# Fitting a nanobody to a Marinobacterium carrier domain

How can a binder cover exposed hydrophobic side chains while also satisfying the charges around them? That is the problem posed by this largely helical site on a carrier domain-containing protein from Marinobacterium, where greasy and aromatic residues lie among several acidic groups and an arginine.

Target sequence: MNETAKNSEQILAILKRELGNIAPEADLDALEPSLDVREELDIDSFDFVRYIAAVCETLETDVPEQDYIEFSTLERAQRYLLR

Starting nanobody: EVQLQASGGGLVQAGGSLRLSCAASGRTSSIIASAWFRQAPGKEREFVTAILSSGTIGSYTDSVKGRFTISRDNAKNTVYLEMNSLKPEDTAVYYCATASSYYDSSLGRYVLNDYWGQGTQVTVSS

This is the structural model for those sequences.
């Protein structure tokens, strides 16, 4: 339980860091976890793919292309990566 | 590796149209996104638009919205840029690029590589 909550918090921090590298002008602490990051941050599709790739590299994990939609919100991405 | 061939540029009058093509060869199944960039004389290269290979979400820089359309033909491994209502300020060398994902067995994870094509010149006369 503490391990899961700790991992969840760490994953969110990584998601925000990598998203911030793509959208450096964004206020990521103000970003609602349920909102679409592409729309809210006005990032393009190429940046979105780079964001996912950077997260995968940091976490040493594999996300197949068909699951990239799970990264549309911070909430979904966090839930996907905890699975 | 992925090789990209951009084509379809040329000289066109203001208000005219052009269709650029970016044909991919090599490890094309590794491509997860494709993009167009452009570089005008004396300016830095700028993003124009991009498209995902599996879940299409078009994104356009503001100056081309409503005038340019990106599309993809997966059977031909080709991405297109339909440019309408061209303006002299659209004059640039247009580059296509891909993001490709590969499994690196020595690292035990997927890694991302970018590939760039040779540019194609678009010149819009006033």
């Amino acid at each position: 339980m503490n391990e899961t909550a700790k991992n969840s918090e760490q994953i969110l921090a990584i998601l925000k860091r990598e998203l911030g590298n793509i959208a450096p002008e964004a206020d990521l602490d103000a970003l609602e976890p349920s909102l679409d990051v592409r729309e809210e941050l006005d990032i393009d599709s190429f940046d979105f793919v780079r964001y996912i790739a950077a997260v995968c590299e940091t976490l040493e994990t594999d996300v197949p292309e068909q699951d990239y939609i799970e990264f549309s919100t911070l909430e979904r991405a966090q839930r996907y990566l905890l699975r | 590796e992925v090789q990209l061939q951009a084509s379809g540029g040329g000289l066109v009058q203001a208000g005219g149209s052009l269709r650029l093509s970016c044909a991919a060869s090599g490890r094309t199944s590794s491509i997860i996104a494709s993009a167009w960039f452009r570089q005008a004389p004396g300016k830095e290269r700028e993003f124009v638009t991009a498209i995902l290979s599996s879940g299409t979400i078009g994104s356009y820089t503001d100056s081309v919205k409503g005038r340019f359309t990106i599309s993809r033909d997966n059977a031909k491994n080709t991405v297109y840029l339909e440019m309408n209502s061209l303006k002299p300020e659209d004059t640039a060398v247009y580059y296509c690029a891909t993001a490709s994902s590969y499994y690196d067995s020595s690292l035990g994870r997927y890694v991302l590589n970018d590939y760039w094509g040779q540019g194609t010149q678009v010149t819009v006369s006033s």

All structures here, and every gain, loss or tie in binding, are computed rather than measured. Numbering runs sequentially along each chain, without an antibody scheme.

At the start, binder A33, A35, F37 and A99 surround target F46. The binder's CDR2 loop hydrogen-bonds to target E65, while its CDR3 reaches target R50, E57 and D62. Each design is made from and compared with the template, meaning the best design so far.

## A33G and I57A

If A33G and I57A are made together, does binding suffer?

Yes, it is predicted to weaken. In the template, binder A33 in CDR1 rests against target F46, while binder I57 in CDR2 has no lasting contact. The variant cannot be placed reliably on the target. Glycine may remove useful packing and loosen the loop, but the two mutations' effects cannot be separated. Neither is kept.

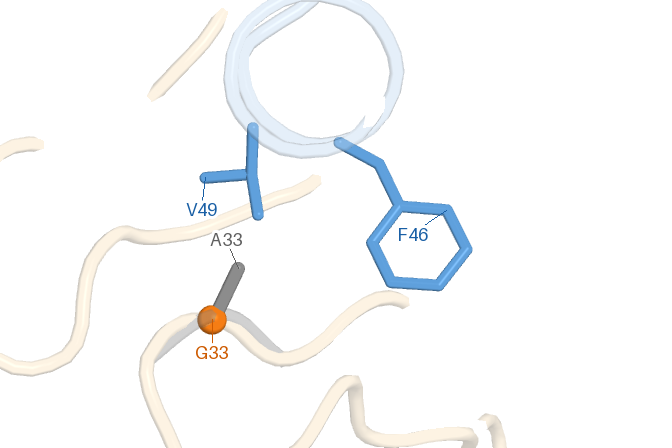
A33G is overlaid on the template's pose near target F46 and V49, with the old side chain in gray, the new in orange and target residues in blue. Each close-up shows one of several predicted models, with close polar atoms joined by dashes; the text follows the consensus of the predictions, so the two can differ.

## R109N

How does R109N affect the energetics of binding?

They are predicted to stay about the same. Binder R109 in CDR3 leans on target E57, whereas asparagine finds no regular partner. That contact appears to contribute little in the starting design, which remains the template.

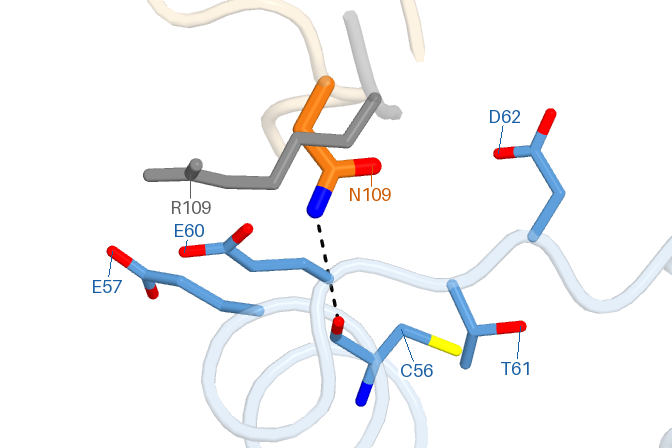
R109N is shown with target E57, E60 and D62.

## A35Y

Is the A35Y variant worth pursuing?

No, it is expected to bind worse, and it is dropped. Binder A35 in CDR1 touches target F46, and with tyrosine there no dependable binding arrangement emerges. A likely reason is that the new ring takes up space the target's ring needs.

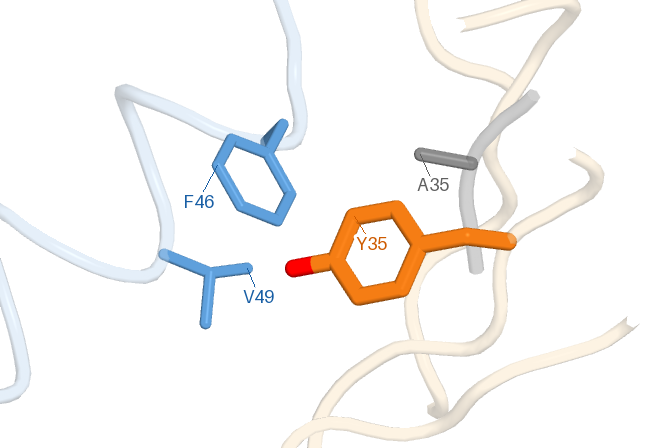
A35Y is shown with target F46 and V49.

## D114W

Is binding diminished in the D114W variant?

Yes, predicted binding falls. Binder D114 in CDR3 contacts target F46 and forms a salt bridge with target R50. Tryptophan removes the charge and adds bulk, either of which could be responsible, although the variant's placement is too uncertain to tell. The aspartate stays.

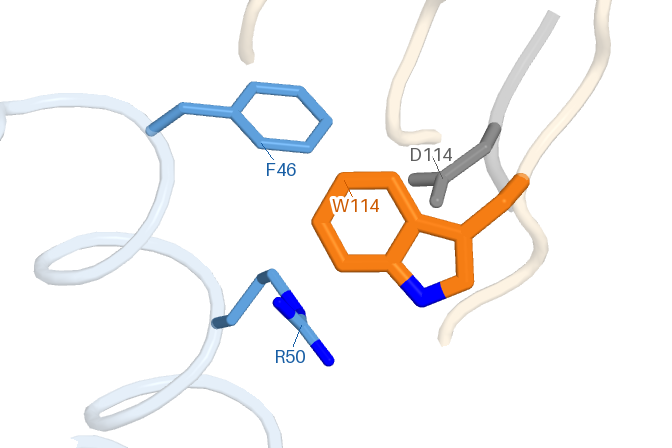
D114W appears beside target F46 and R50.

## Y110K

What about Y110K: is it worth making?

Probably, yes, since a large gain in binding is predicted. Binder Y110 in CDR3 merely lies against target D62, but lysine forms a salt bridge with it. A positive charge plausibly suits this acidic loop better than an aromatic ring does.

Other contacts rearrange and may contribute. Binder F47 now meets target F46, and binder L52 and T56 engage target E65, the latter through a hydrogen bond. Binder I32, S53 and R109 let go of target Y68, E65 and E57, respectively. This design becomes the template.

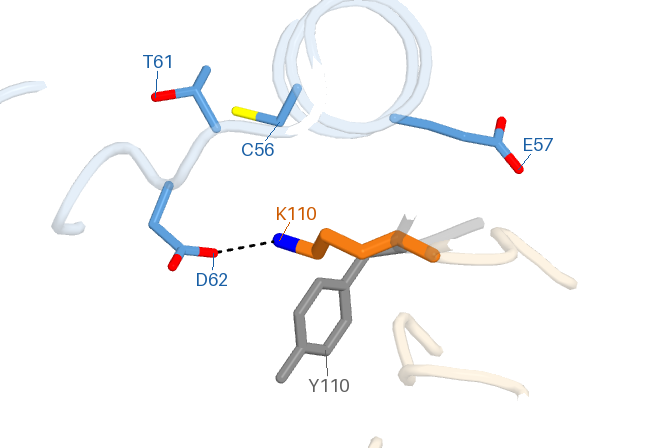
Y110K is shown near target E57 and D62, with the old binder overlaid on the new pose.

## S54I and K110R

Is S54I with K110R an upgrade?

No, it is predicted to be a steep downgrade. In CDR2, binder position 54 trades its hydrogen bond to target E65 for packing against target E65 and Q66, and binder L52 loses target E65 and Y68. Binder R110 retains the salt bridge to target D62. The missing serine hydroxyl is a reasonable suspect, but neither mutation is tested alone, and both are discarded.

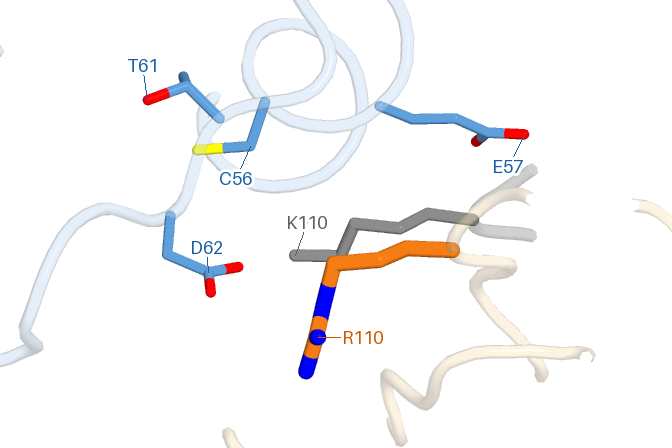
K110R appears with target E57, T61 and D62.

## A99Q and K110R

Would binding suffer if A99Q and K110R were combined?

Yes, modelled binding suffers greatly. Binder A99 in CDR3 touches target F46 and R50; glutamine instead contacts target F46 and V49 and hydrogen-bonds to the F46 backbone. Binder R110 again pairs with target D62. However, binder F47 and A50 both lose target F46, suggesting that glutamine disturbs the pocket, though arginine may share the blame. The template stands.

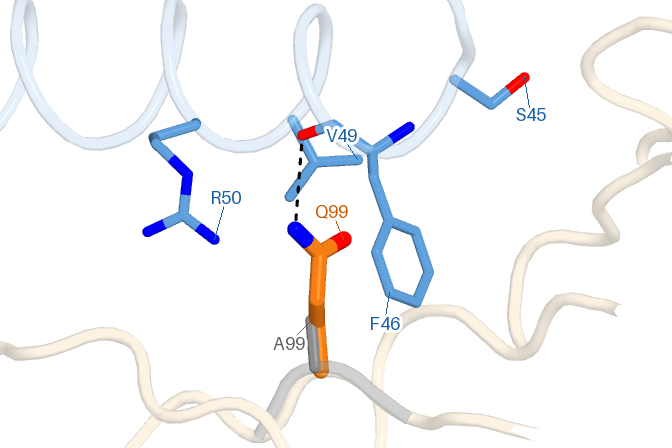
A99Q is shown near target F46, V49 and R50, with the old binder overlaid on the new pose.

## S34T

Does S34T make binding more or less favorable?

Less favorable, according to the prediction, so serine stays. Binder S34 in CDR1 only grazes target F46, and threonine makes no consistent contact. Meanwhile binder A33, A50 and A97 all lose touch with that ring. The extra methyl group may act indirectly, by nudging the pocket walls.

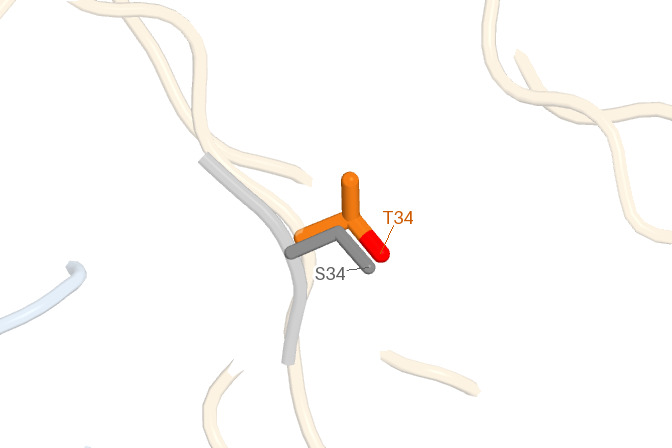
S34T is shown with no target residue close enough to draw.

## S59G

Does S59G merit pursuing for binding?

No, it is predicted to bind far worse and is set aside. Binder S59 in CDR2 makes both side-chain and backbone hydrogen bonds with target S45. With glycine, the model gives no trustworthy complex. Losing the hydroxyl and freeing the backbone could undermine both interactions.

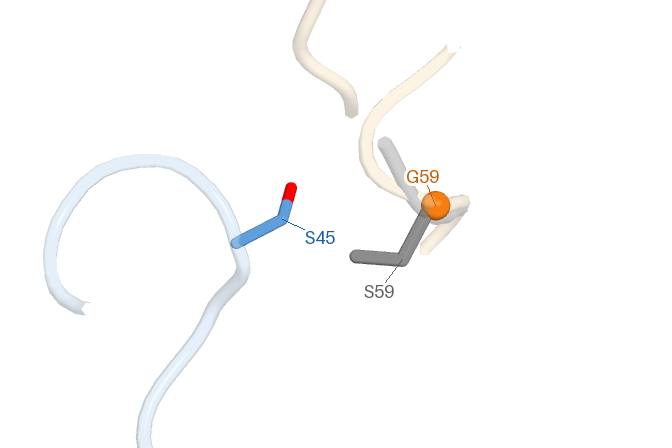
S59G is overlaid on the template's pose beside target S45.

## G58L

Does G58L diminish binding?

No, computed binding is about unchanged. Binder G58 in CDR2 hardly reaches target S45, while leucine settles against target S45 and V49. In exchange, binder A33 loses target V49, and binder S59 loses its backbone hydrogen bond to target S45. Gains and losses may cancel, and the template keeps its glycine.

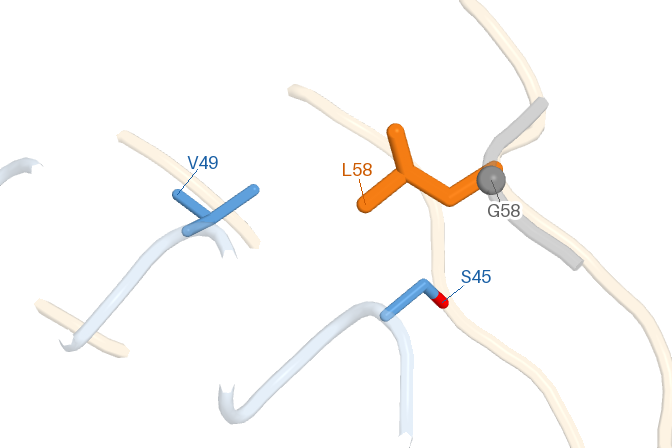
G58L appears beside target S45 and V49.

## K110V and L112I

Suppose the binder takes K110V and L112I: is that worthwhile?

Probably not, as binding is predicted to fall sharply. Valine cannot form binder K110's salt bridge to target D62 and only brushes target E57. Binder L112, also in CDR3, covers target R50, A53 and A54 and makes a backbone hydrogen bond to target E57; isoleucine keeps only the A53 contact. Either loss could matter, and neither mutation is retained.

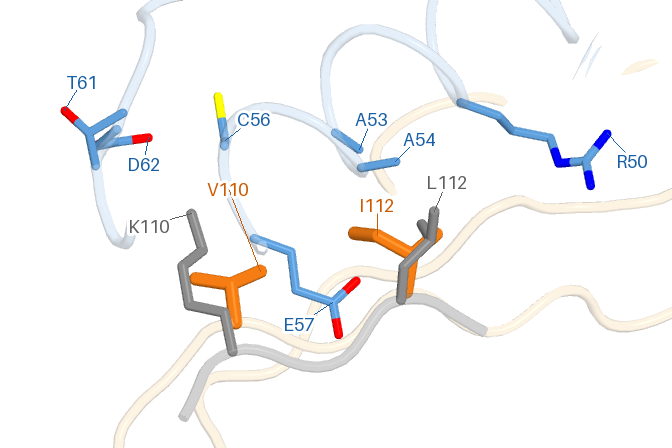
L112I and K110V are shown with target R50, A53, E57 and D62.

## S54H

Does S54H count as an upgrade?

No, it is a major downgrade in predicted binding and is rejected. Binder S54 hydrogen-bonds to target E65, but histidine holds no stable contact. The nanobody shifts, and binder T56 also loses its bond to target E65, while binder I32 and A50 lose target V49 and F46, respectively. Together with the S54I design, this suggests that a small hydrogen-bond donor fits best here.

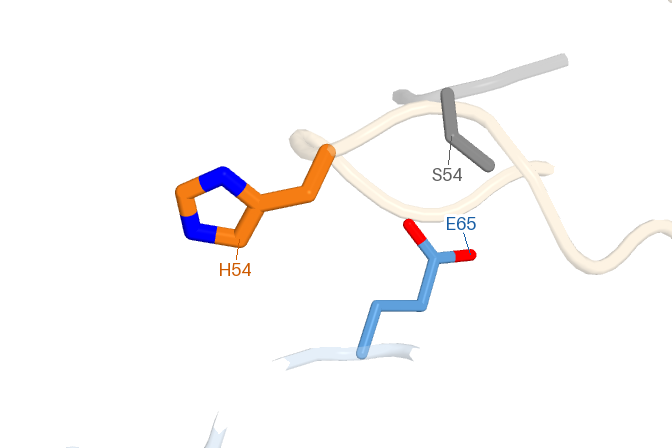
S54H is shown with target E65.

## A50S and L52I

If CDR2 receives A50S and L52I, is binding harmed?

Yes, a severe loss is predicted. Like the alanine it replaces, binder S50 touches target F46, and it adds hydrogen bonds to target S45 and the F46 backbone. Binder L52 spans target V49, E65 and Y68, whereas isoleucine meets target S45 and Y68. The nanobody moves, and binder S54 and T56 lose their bonds to target E65. The new bonds apparently fail to compensate, whichever mutation drives the movement. The template is unchanged.

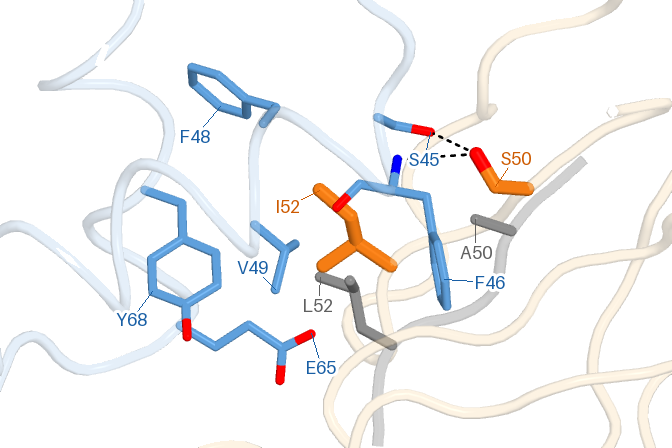
L52I and A50S appear with target S45, F46, E65 and Y68.

## L112Y

What does L112Y do to the favorability of binding?

It goes up in the prediction. Tyrosine preserves binder L112's contacts with target R50, A53 and A54 and the backbone hydrogen bond to target E57. It adds packing against that glutamate and a hydrogen bond to target R50. Elsewhere, binder K110 gains target C56, while binder L52 and A99 lose target V49 and R50, respectively. A broad ring seems to cover this helix face more fully, and the design becomes the template.

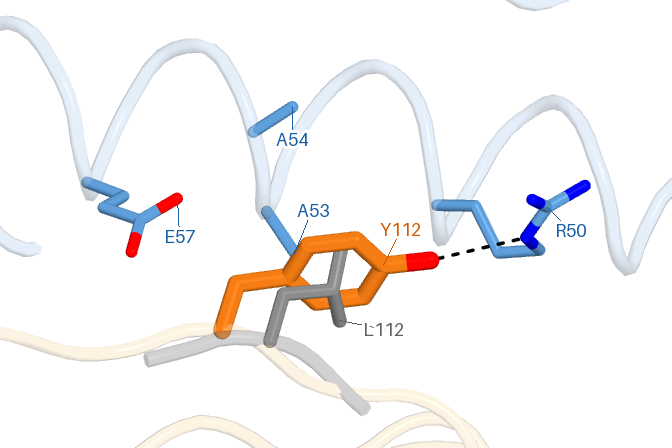
L112Y is shown with target R50, A53, A54 and E57.

## G58L and Y112F

Is the combination of G58L and Y112F worth pursuing?

Yes, it is expected to bind better. Binder F112 gives up tyrosine's hydrogen bond to target R50 but keeps its other contacts, so the hydroxyl looks dispensable. Binder L58 rests on target S45, which glycine only skims, again at the cost of binder S59's backbone bond. G58L alone is neutral on an earlier template, which hints at a role for phenylalanine, but the two may work together. Both enter the template.

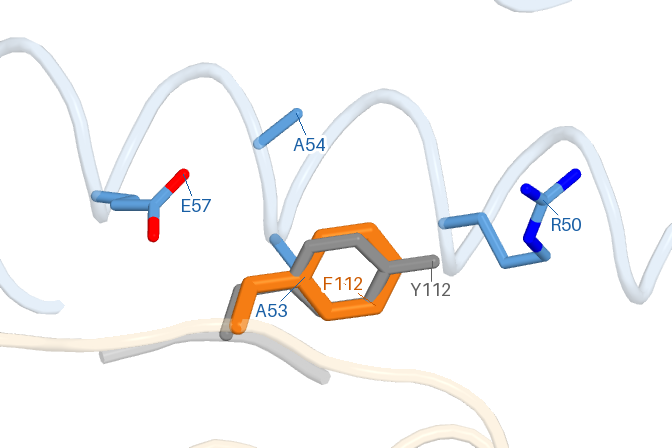
Y112F appears with target R50, A53, A54 and E57.

## A99D

Is binding reduced in the A99D variant?

Yes, predicted binding is greatly reduced. Binder A99 touches target F46; aspartate also reaches target R50, but forms no salt bridge with it. Binder A33 and A50 lose target F46, and binder K110 loses target C56. As with glutamine, a larger polar group may disrupt the pocket, and burying an unpaired charge would add to the cost. Alanine stays.

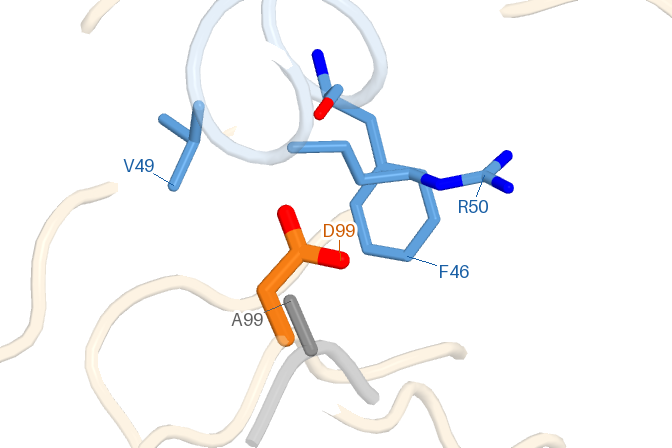
A99D is shown with target F46, V49 and R50.

## T56S and F112I

How about T56S with F112I: worth it?

Probably not, because binding is predicted to drop. Binder S56 preserves threonine's hydrogen bond to target E65. Binder I112 still touches target A53, A54 and E57, but loses target R50 and the backbone bond to E57. Binder K110 also loses target C56 and its backbone bond to target E60. The contacts point toward isoleucine, without clearing serine, and neither mutation is adopted.

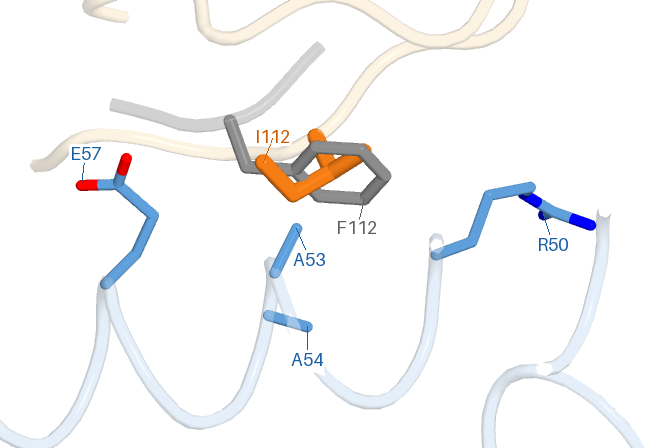
F112I appears with target R50, A53, A54 and E57.

## The resulting design

Which design comes out on top?

The one carrying G58L, Y110K and L112F relative to the start. It is predicted to bind far better than the starting nanobody, and its interface is modelled with confidence.

Its sequence: EVQLQASGGGLVQAGGSLRLSCAASGRTSSIIASAWFRQAPGKEREFVTAILSSGTILSYTDSVKGRFTISRDNAKNTVYLEMNSLKPEDTAVYYCATASSYYDSSLGRKVFNDYWGQGTQVTVSS

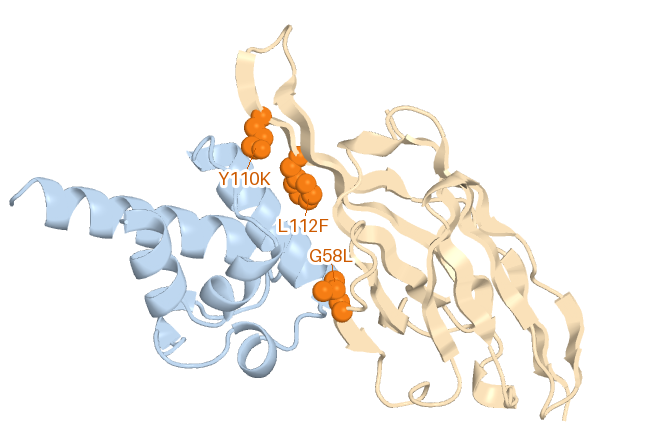
The whole final complex shows the target in pale blue and the binder in pale orange, with side chains that differ from the start as orange spheres.

## What does this target want from a binder?

The predictions favor a nonpolar pocket for target F46, lined by the binder's small A33, A35, A50, A97 and A99 and its aromatic framework residues F37 and F47. They also favor an aromatic ring at binder position 112, lying across target R50, A53, A54 and E57, with phenylalanine in the best design.

Around that core, they favor matched polar partners. Binder K110 opposite target D62 gives the largest predicted gain, and binder D114 pairs with target R50. Small hydroxyl-bearing residues suit CDR2, where binder S54 and T56 bond to target E65 and binder S59 to target S45. Binder positions 58 and 109 seem more tolerant, on limited evidence.

The predictions argue against adding bulk or polarity in or beside the pocket, stripping away those polar partners, and, less certainly, placing isoleucine at binder position 112. They favor new contacts that leave the pocket around target F46 and the hydrogen bonding to target E65 in place.